A minibinder for a Ligilactobacillus universal stress protein

One valine, near the end of a helix in a universal stress protein from Ligilactobacillus, offered a binder two things at once: a nonpolar side chain to pack against and a backbone available for hydrogen bonding. An 83-residue minibinder covered it and the neighbouring strand. All structures here were computed, and every effect reflects a prediction model's assessment of the interface rather than a measurement.

Target sequence: MKKYQVILVGVDGSKNAKEAVNKALELAKYSDAKLVLASVIKPYVSVGFGGPSLEVDSNSDDQMTNEERKHREEMLQKYAKEASQAGVTAETVVVIGSPKEELAKNLAQQYQADLIIVGATGLNRVEQVMIGSTASYVVRASKRDTLVVTSQA

Starting binder: SEEEERERRGREKAREFRELARGIDPNDLSAIGLLMASMYERAKTAAEQRGLRVAYAEFLRAQGFPDPDPDTNVVLIRRRPGQ

A model of the two together, with the target as the first chain:
Amino acid sequence: MKKYQVILVGVDGSKNAKEAVNKALELAKYSDAKLVLASVIKPYVSVGFGGPSLEVDSNSDDQMTNEERKHREEMLQKYAKEASQAGVTAETVVVIGSPKEELAKNLAQQYQADLIIVGATGLNRVEQVMIGSTASYVVRASKRDTLVVTSQA
Amino acid sequence: SEEEERERRGREKAREFRELARGIDPNDLSAIGLLMASMYERAKTAAEQRGLRVAYAEFLRAQGFPDPDPDTNVVLIRRRPGQ
């Protein structure tokens, strides 16, 4: 089994994200690796009449993003506490942007991750079981080892 | 028996993976890994999941990787240096 040095985990609050964190803790403990718990917030888009292309700048978008950031920070701190209790060094990060771009490229390079962990599906699961766009993109676009955590119980 | 039927379905899933993988560039580890993840997500029984794990492990070993993690709910996509 390969030992990793820095494990980046995408966390979006879904069941797959919790399972991904649990798997990341196991691997980080085995590897004595640093764990980076990342949550990426898509920029808020107010949908009015005429659709998203009519989005205008507003202070309410900033307020919604700030509230979501705080919620994501609290979620990640909960997981970081679990990591500390398991003897794993963990860092948390919340950024605003595209989950697939941030995980596959920006955050992975910033933290020099040699493993990226994502859930197979995100918050919206359809009746047909499919690999989500974030997981699919990370696998195709990242040049780093990737662990896809399936939603199978 | 139902046990024989489940084992047959597992062998069938392994064969299905191998057949689909033959249509993919064996150096395209991302495409093979996504195939594995997609089939594993759709698998309905432990026997199907086991068949897929066996077939994927065979592929990874043939590509020169050590055996994958035996965990039942993960798919590890490996990279070669410079890919």

Binder residues S30, L34, I77 and R79 surrounded that valine, target V139, while binder N73, V75 and I77 paired backbone to backbone with target T150, V148 and T146. Each mutant was made from, and compared with, the best design so far, called the parent.

(1) S38R was predicted to be severely damaging. The serine, in the binder's second helix, had only grazed target I131, and with arginine the model could not place the binder reliably. A long, charged side chain probably fitted poorly beside this nonpolar residue.

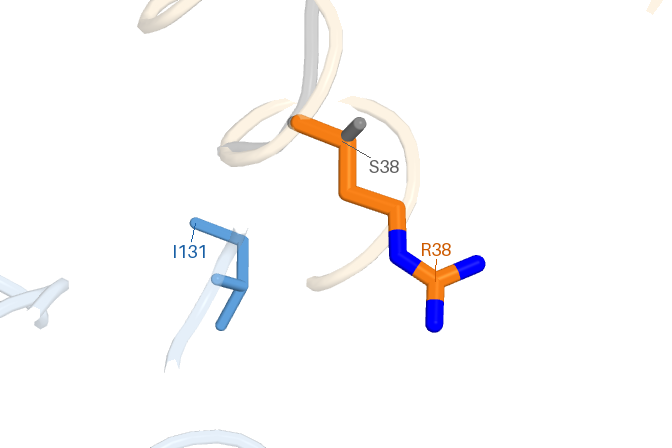
S38R laid onto the parent's pose near target I131, with the old side chain gray, the new one orange and the target blue. Here and below, any dashes link polar atoms that lie close in one sampled model; the text goes by what most predictions agree on, which may be fewer bonds.

(2) Y40V/T72E outperformed the parent in silico and replaced it. In the second helix, valine kept the tyrosine's packing against target T150, suggesting that the ring was dispensable. Loop residue T72 had lacked a steady partner, whereas glutamate brushed target K23, whose charge it complements. Either mutation could have supplied the gain.

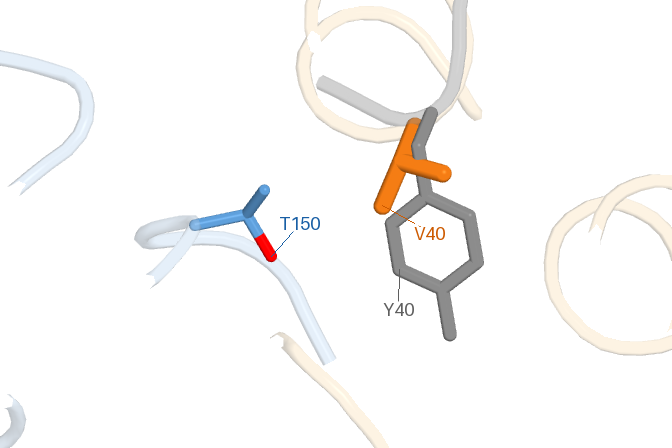
Y40V beside target T150.

(3) S30N/D67I was far less likely to bind, by the model. Asparagine in the second helix preserved the serine's packing and hydrogen bond to target V139. In the loop, isoleucine gave up the aspartate's contact with target M1 and its hydrogen bond to the K2 backbone. That loss, or crowding at position 30, may have outweighed new bonds from binder Q49 to the target's tail.

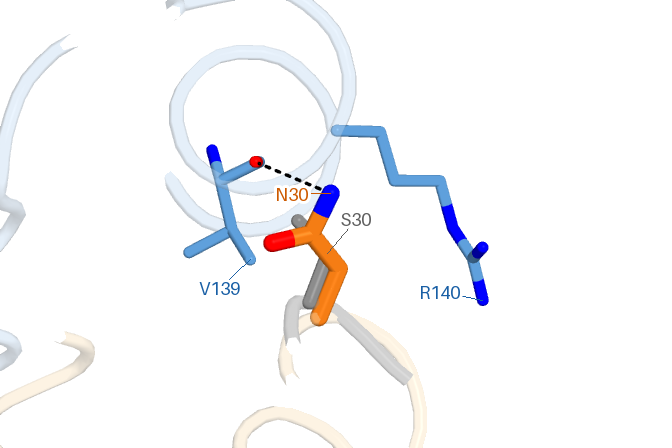
S30N with target V139 and R140.

(4) R78P was predicted to be advantageous and was carried forward. Both residues made only glancing contact with target D145. Proline restricts the backbone and may have steadied the loop just after the binder's strand. Binder Q49 also gained hydrogen bonds to the backbone of target S151 and A153, although these had not rescued the previous mutant.

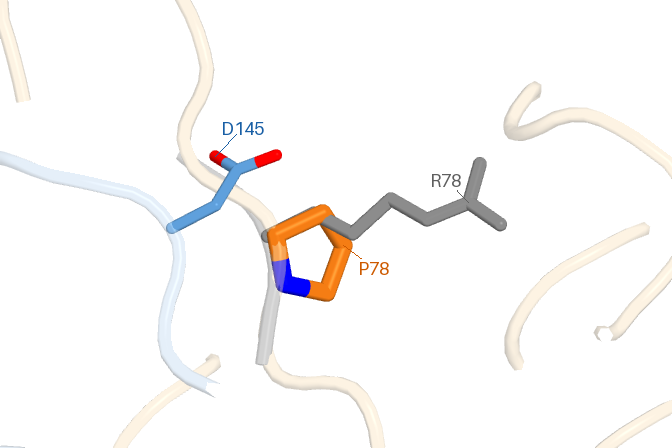
R78P near target D145.

(5) V40N/V74W was predicted to be tolerated, without displacing the parent. Asparagine still packed on target T150 and added hydrogen bonds to it and the S151 backbone. On the binder's strand, tryptophan retained target K23, L147 and V149 and reached M1, while binder L76 lost touch with L147. The added contacts brought no net benefit.

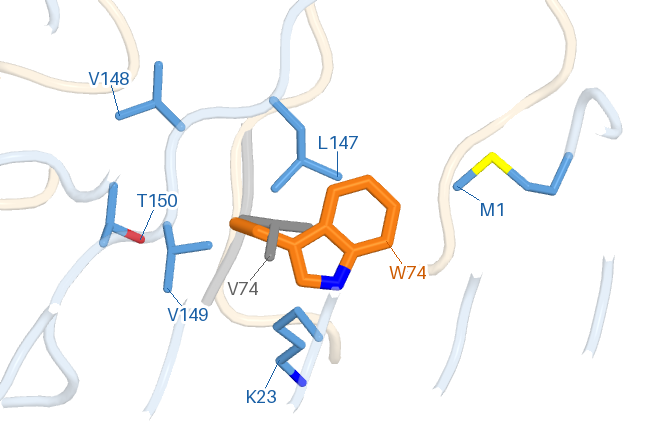
V74W among target M1, K23, L147 and V149.

(6) A43F/V75L underperformed in silico. The loop alanine had lightly touched target A153, but phenylalanine found no lasting partner. Leucine maintained the strand pairing with target V148 and added packing on T150. Meanwhile, binder Q49 lost its bonds to the tail, and binder R79 its bond to the target R144 backbone. Extra bulk at either site may have shifted the fit.

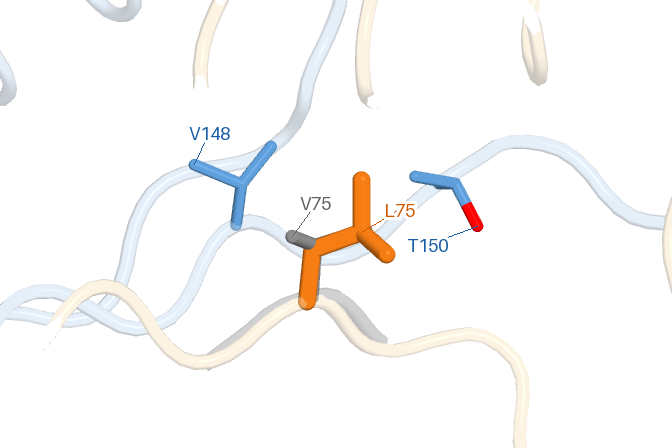
V75L with target V148 and T150.

(7) With S38W/V75E, the model made binding much less likely and found no dependable arrangement of the complex. Tryptophan may have crowded target I131, which the serine had only skimmed, echoing S38R. Glutamate put a charge where valine had paired with nonpolar target V148, so either mutation could have been responsible.

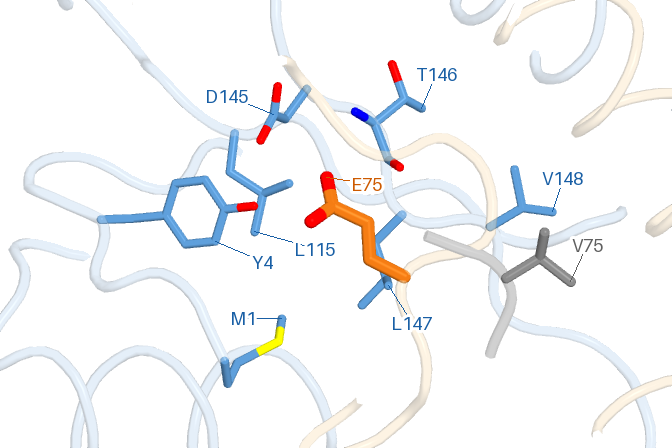
V75E laid onto the parent's pose near target T146, L147 and V148.

(8) E41I performed about as well as the parent in silico and was not kept. Glutamate in the second helix had hydrogen-bonded to the side chain and backbone of target S151. Isoleucine could not, but it retained target V129 and T150 and gained M130 and I131. Nonpolar packing apparently compensated for the lost polar contacts.

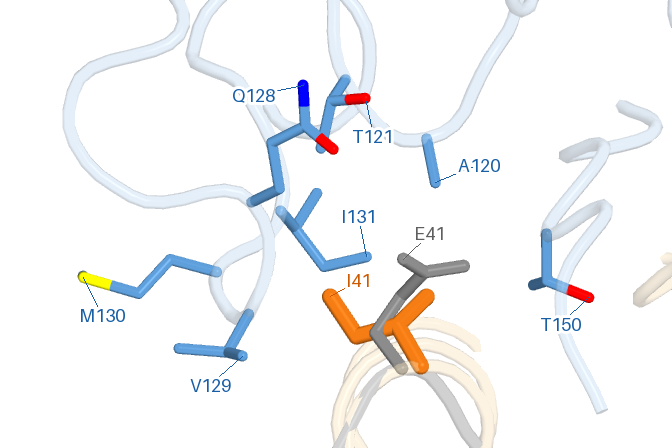
E41I among target V129, M130, I131 and T150.

(9) V74L/R79D was predicted to be damaging. Leucine kept the valine's partners. In the binder's last loop, arginine had donated hydrogen bonds to the backbone of target V139, S142 and R144, and aspartate lost these while still lying against K143 and R144. A carboxylate cannot donate to backbone carbonyls, making R79D the likelier cause, though it was not tested alone.

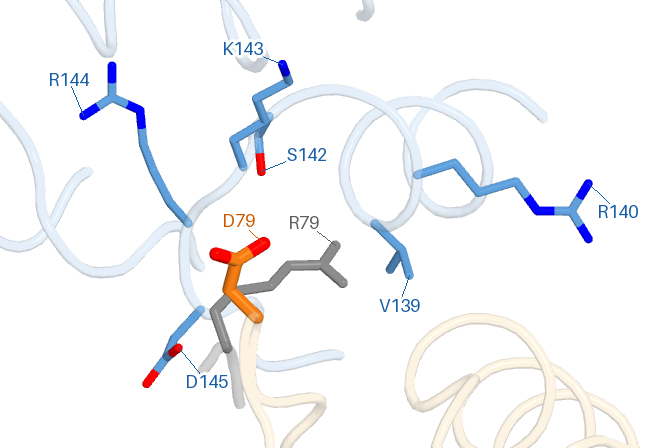
R79D with target V139, S142, K143 and R144.

(10) V75F/R79K underperformed by a wide margin in silico. Phenylalanine preserved the pairing with target V148 and reached T150, as leucine had. Lysine kept the bonds to the backbone of target V139 and S142, but not R144. These modest contact changes did not explain so large a decline.

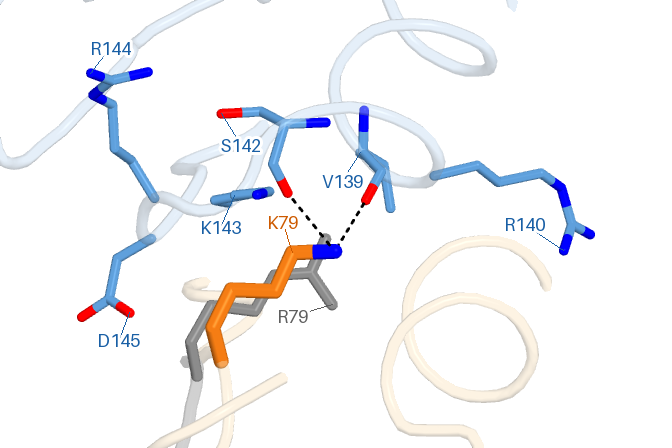
R79K with target V139, S142 and R144.

(11) A37I/P66I was more likely to bind, by the model, and became the parent. In the second helix, alanine had rested on target I131 alone, whereas isoleucine spanned I131 and V148. In the loop, I66 packed against target M1, which proline had scarcely reached. Better nonpolar packing at either site plausibly helped, even though binder R79 lost its bond to the target R144 backbone.

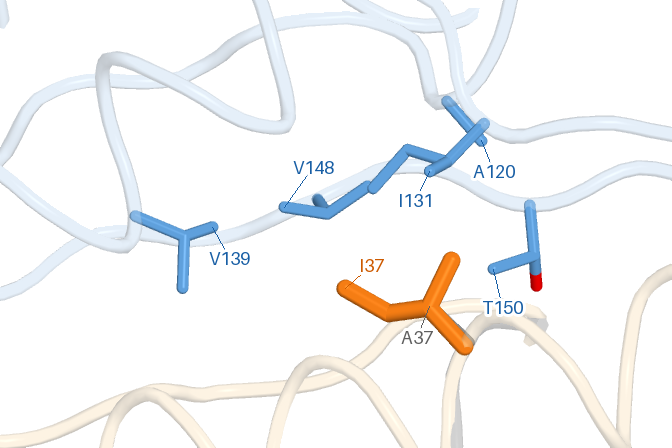
A37I among target I131, V139 and V148.

(12) I77V/R79K was predicted to be tolerated, and the parent stayed. Although one carbon smaller, valine on the binder's strand still packed on target V139 and paired with T146. Lysine reproduced the arginine's contacts, including the bonds to the backbone of target V139 and S142.

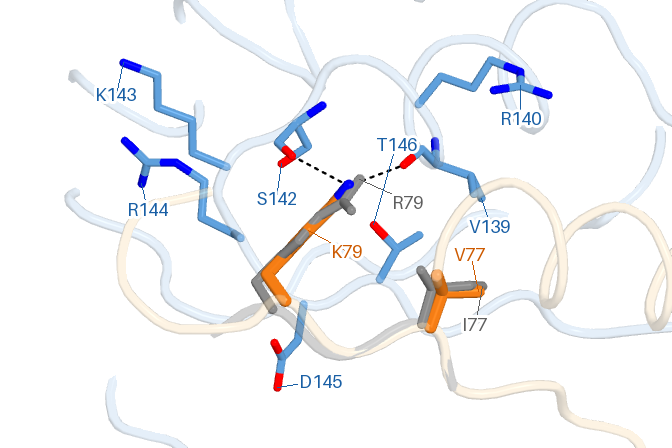
I77V/R79K with target V139, S142 and T146.

(13) E41Q left binding about equally likely, by the model, and was not adopted. Glutamine lost the bond to the target S151 side chain, kept the one to its backbone and added another to the M130 backbone. As with E41I, the negative charge appeared unnecessary.

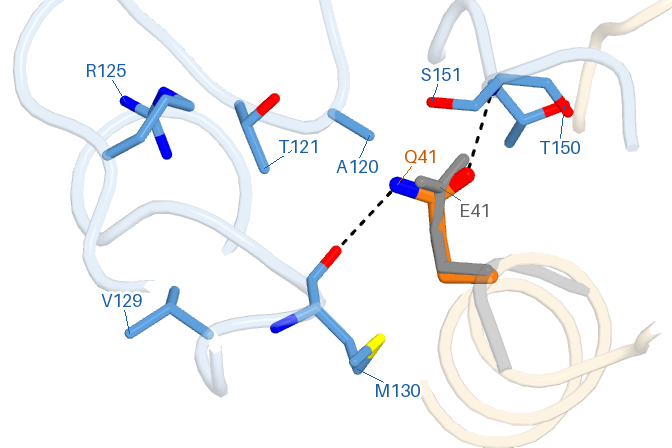
E41Q among target A120, M130, T150 and S151.

(14) V75I/R79K roughly matched the parent in silico and was set aside. Isoleucine maintained the pairing with target V148, and lysine again held the arginine's partners. Isoleucine shares valine's strand-favouring branch at the beta carbon and, unlike leucine and phenylalanine, did not pack against target T150.

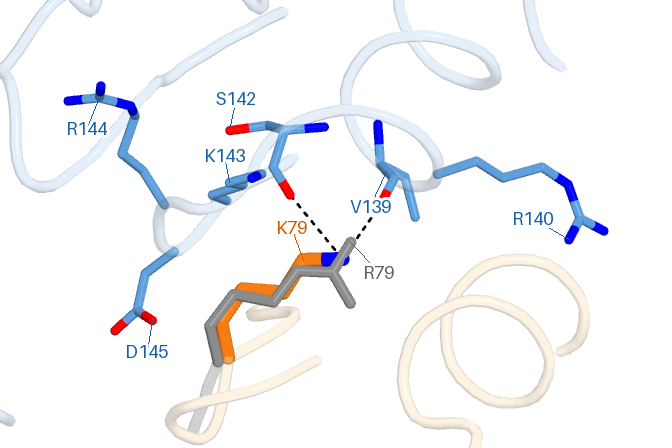
R79K near target V139, S142 and D145.

(15) R79K alone was predicted to be tolerated, with no gain to carry forward. Either cationic side chain could donate to the backbone of target V139 and S142. This pointed to V75F as the main liability in mutant 10, although that mutant had a different parent.

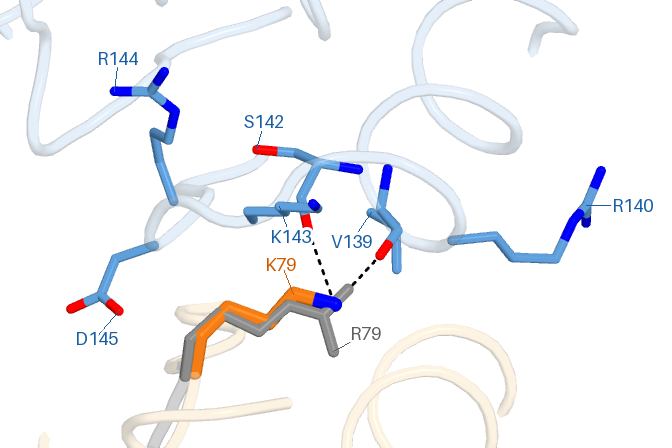
R79K beside target V139, S142, K143 and R144.

(16) I37T/P78K was predicted to be highly damaging, leaving the binder's placement uncertain. Threonine put a hydroxyl where isoleucine had packed on target I131 and V148, and lysine removed the rigidity of a proline that had hardly touched target D145. Poorer packing, a looser loop or both may have been to blame.

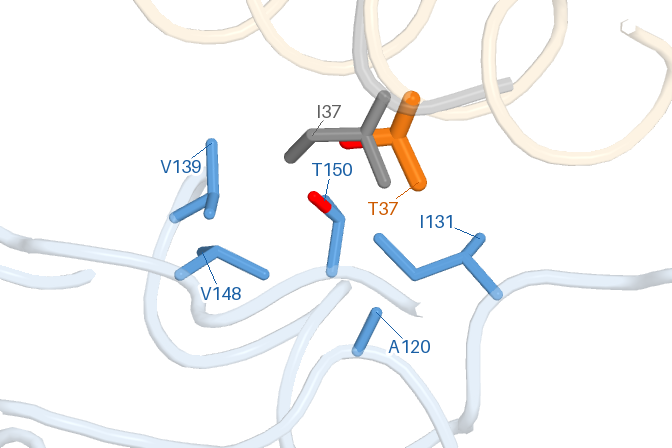
I37T laid onto the parent's pose near target I131 and V148.

The best design was mutant 11, which carried A37I/Y40V/P66I/T72E/R78P relative to the start. It far outperformed the starting binder in silico, and its interface was predicted with confidence.

Final binder: SEEEERERRGREKAREFRELARGIDPNDLSAIGLLMISMVERAKTAAEQRGLRVAYAEFLRAQGFIDPDPDENVVLIPRRPGQ

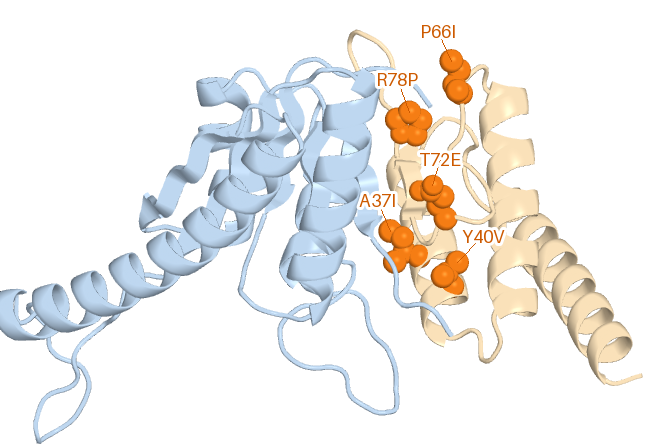
The final complex, with the target pale blue, the binder pale orange and side chains that differ from the start as orange spheres.

The predictions favoured a binder that paired its backbone with target T146, V148 and T150 and packed a helix alongside. On the binder's strand, beta-branched valine or isoleucine suited positions 75 and 77, while position 74 accepted a nonpolar residue as large as tryptophan, at least alongside V40N. In the helix, the best design covered target V139 with S30 and L34, bridged target I131 and V148 with I37, and kept position 38 small. Position 40 needed no ring, and position 41 no charge. In the binder's loops, the model favoured proline at 78 and a cationic hydrogen-bond donor, arginine or lysine, at 79. Binder I66 lay against target M1 and binder E72 formed a salt bridge with target K23, though neither these nor I37 was tested alone.

The clearest thing to avoid was arginine at binder position 38, and probably any bulky residue there. With less certainty, because they came in double mutants, the predictions also disfavoured leucine, phenylalanine or glutamate at 75, aspartate at 79, and the pairs S30N/D67I and I37T/P78K.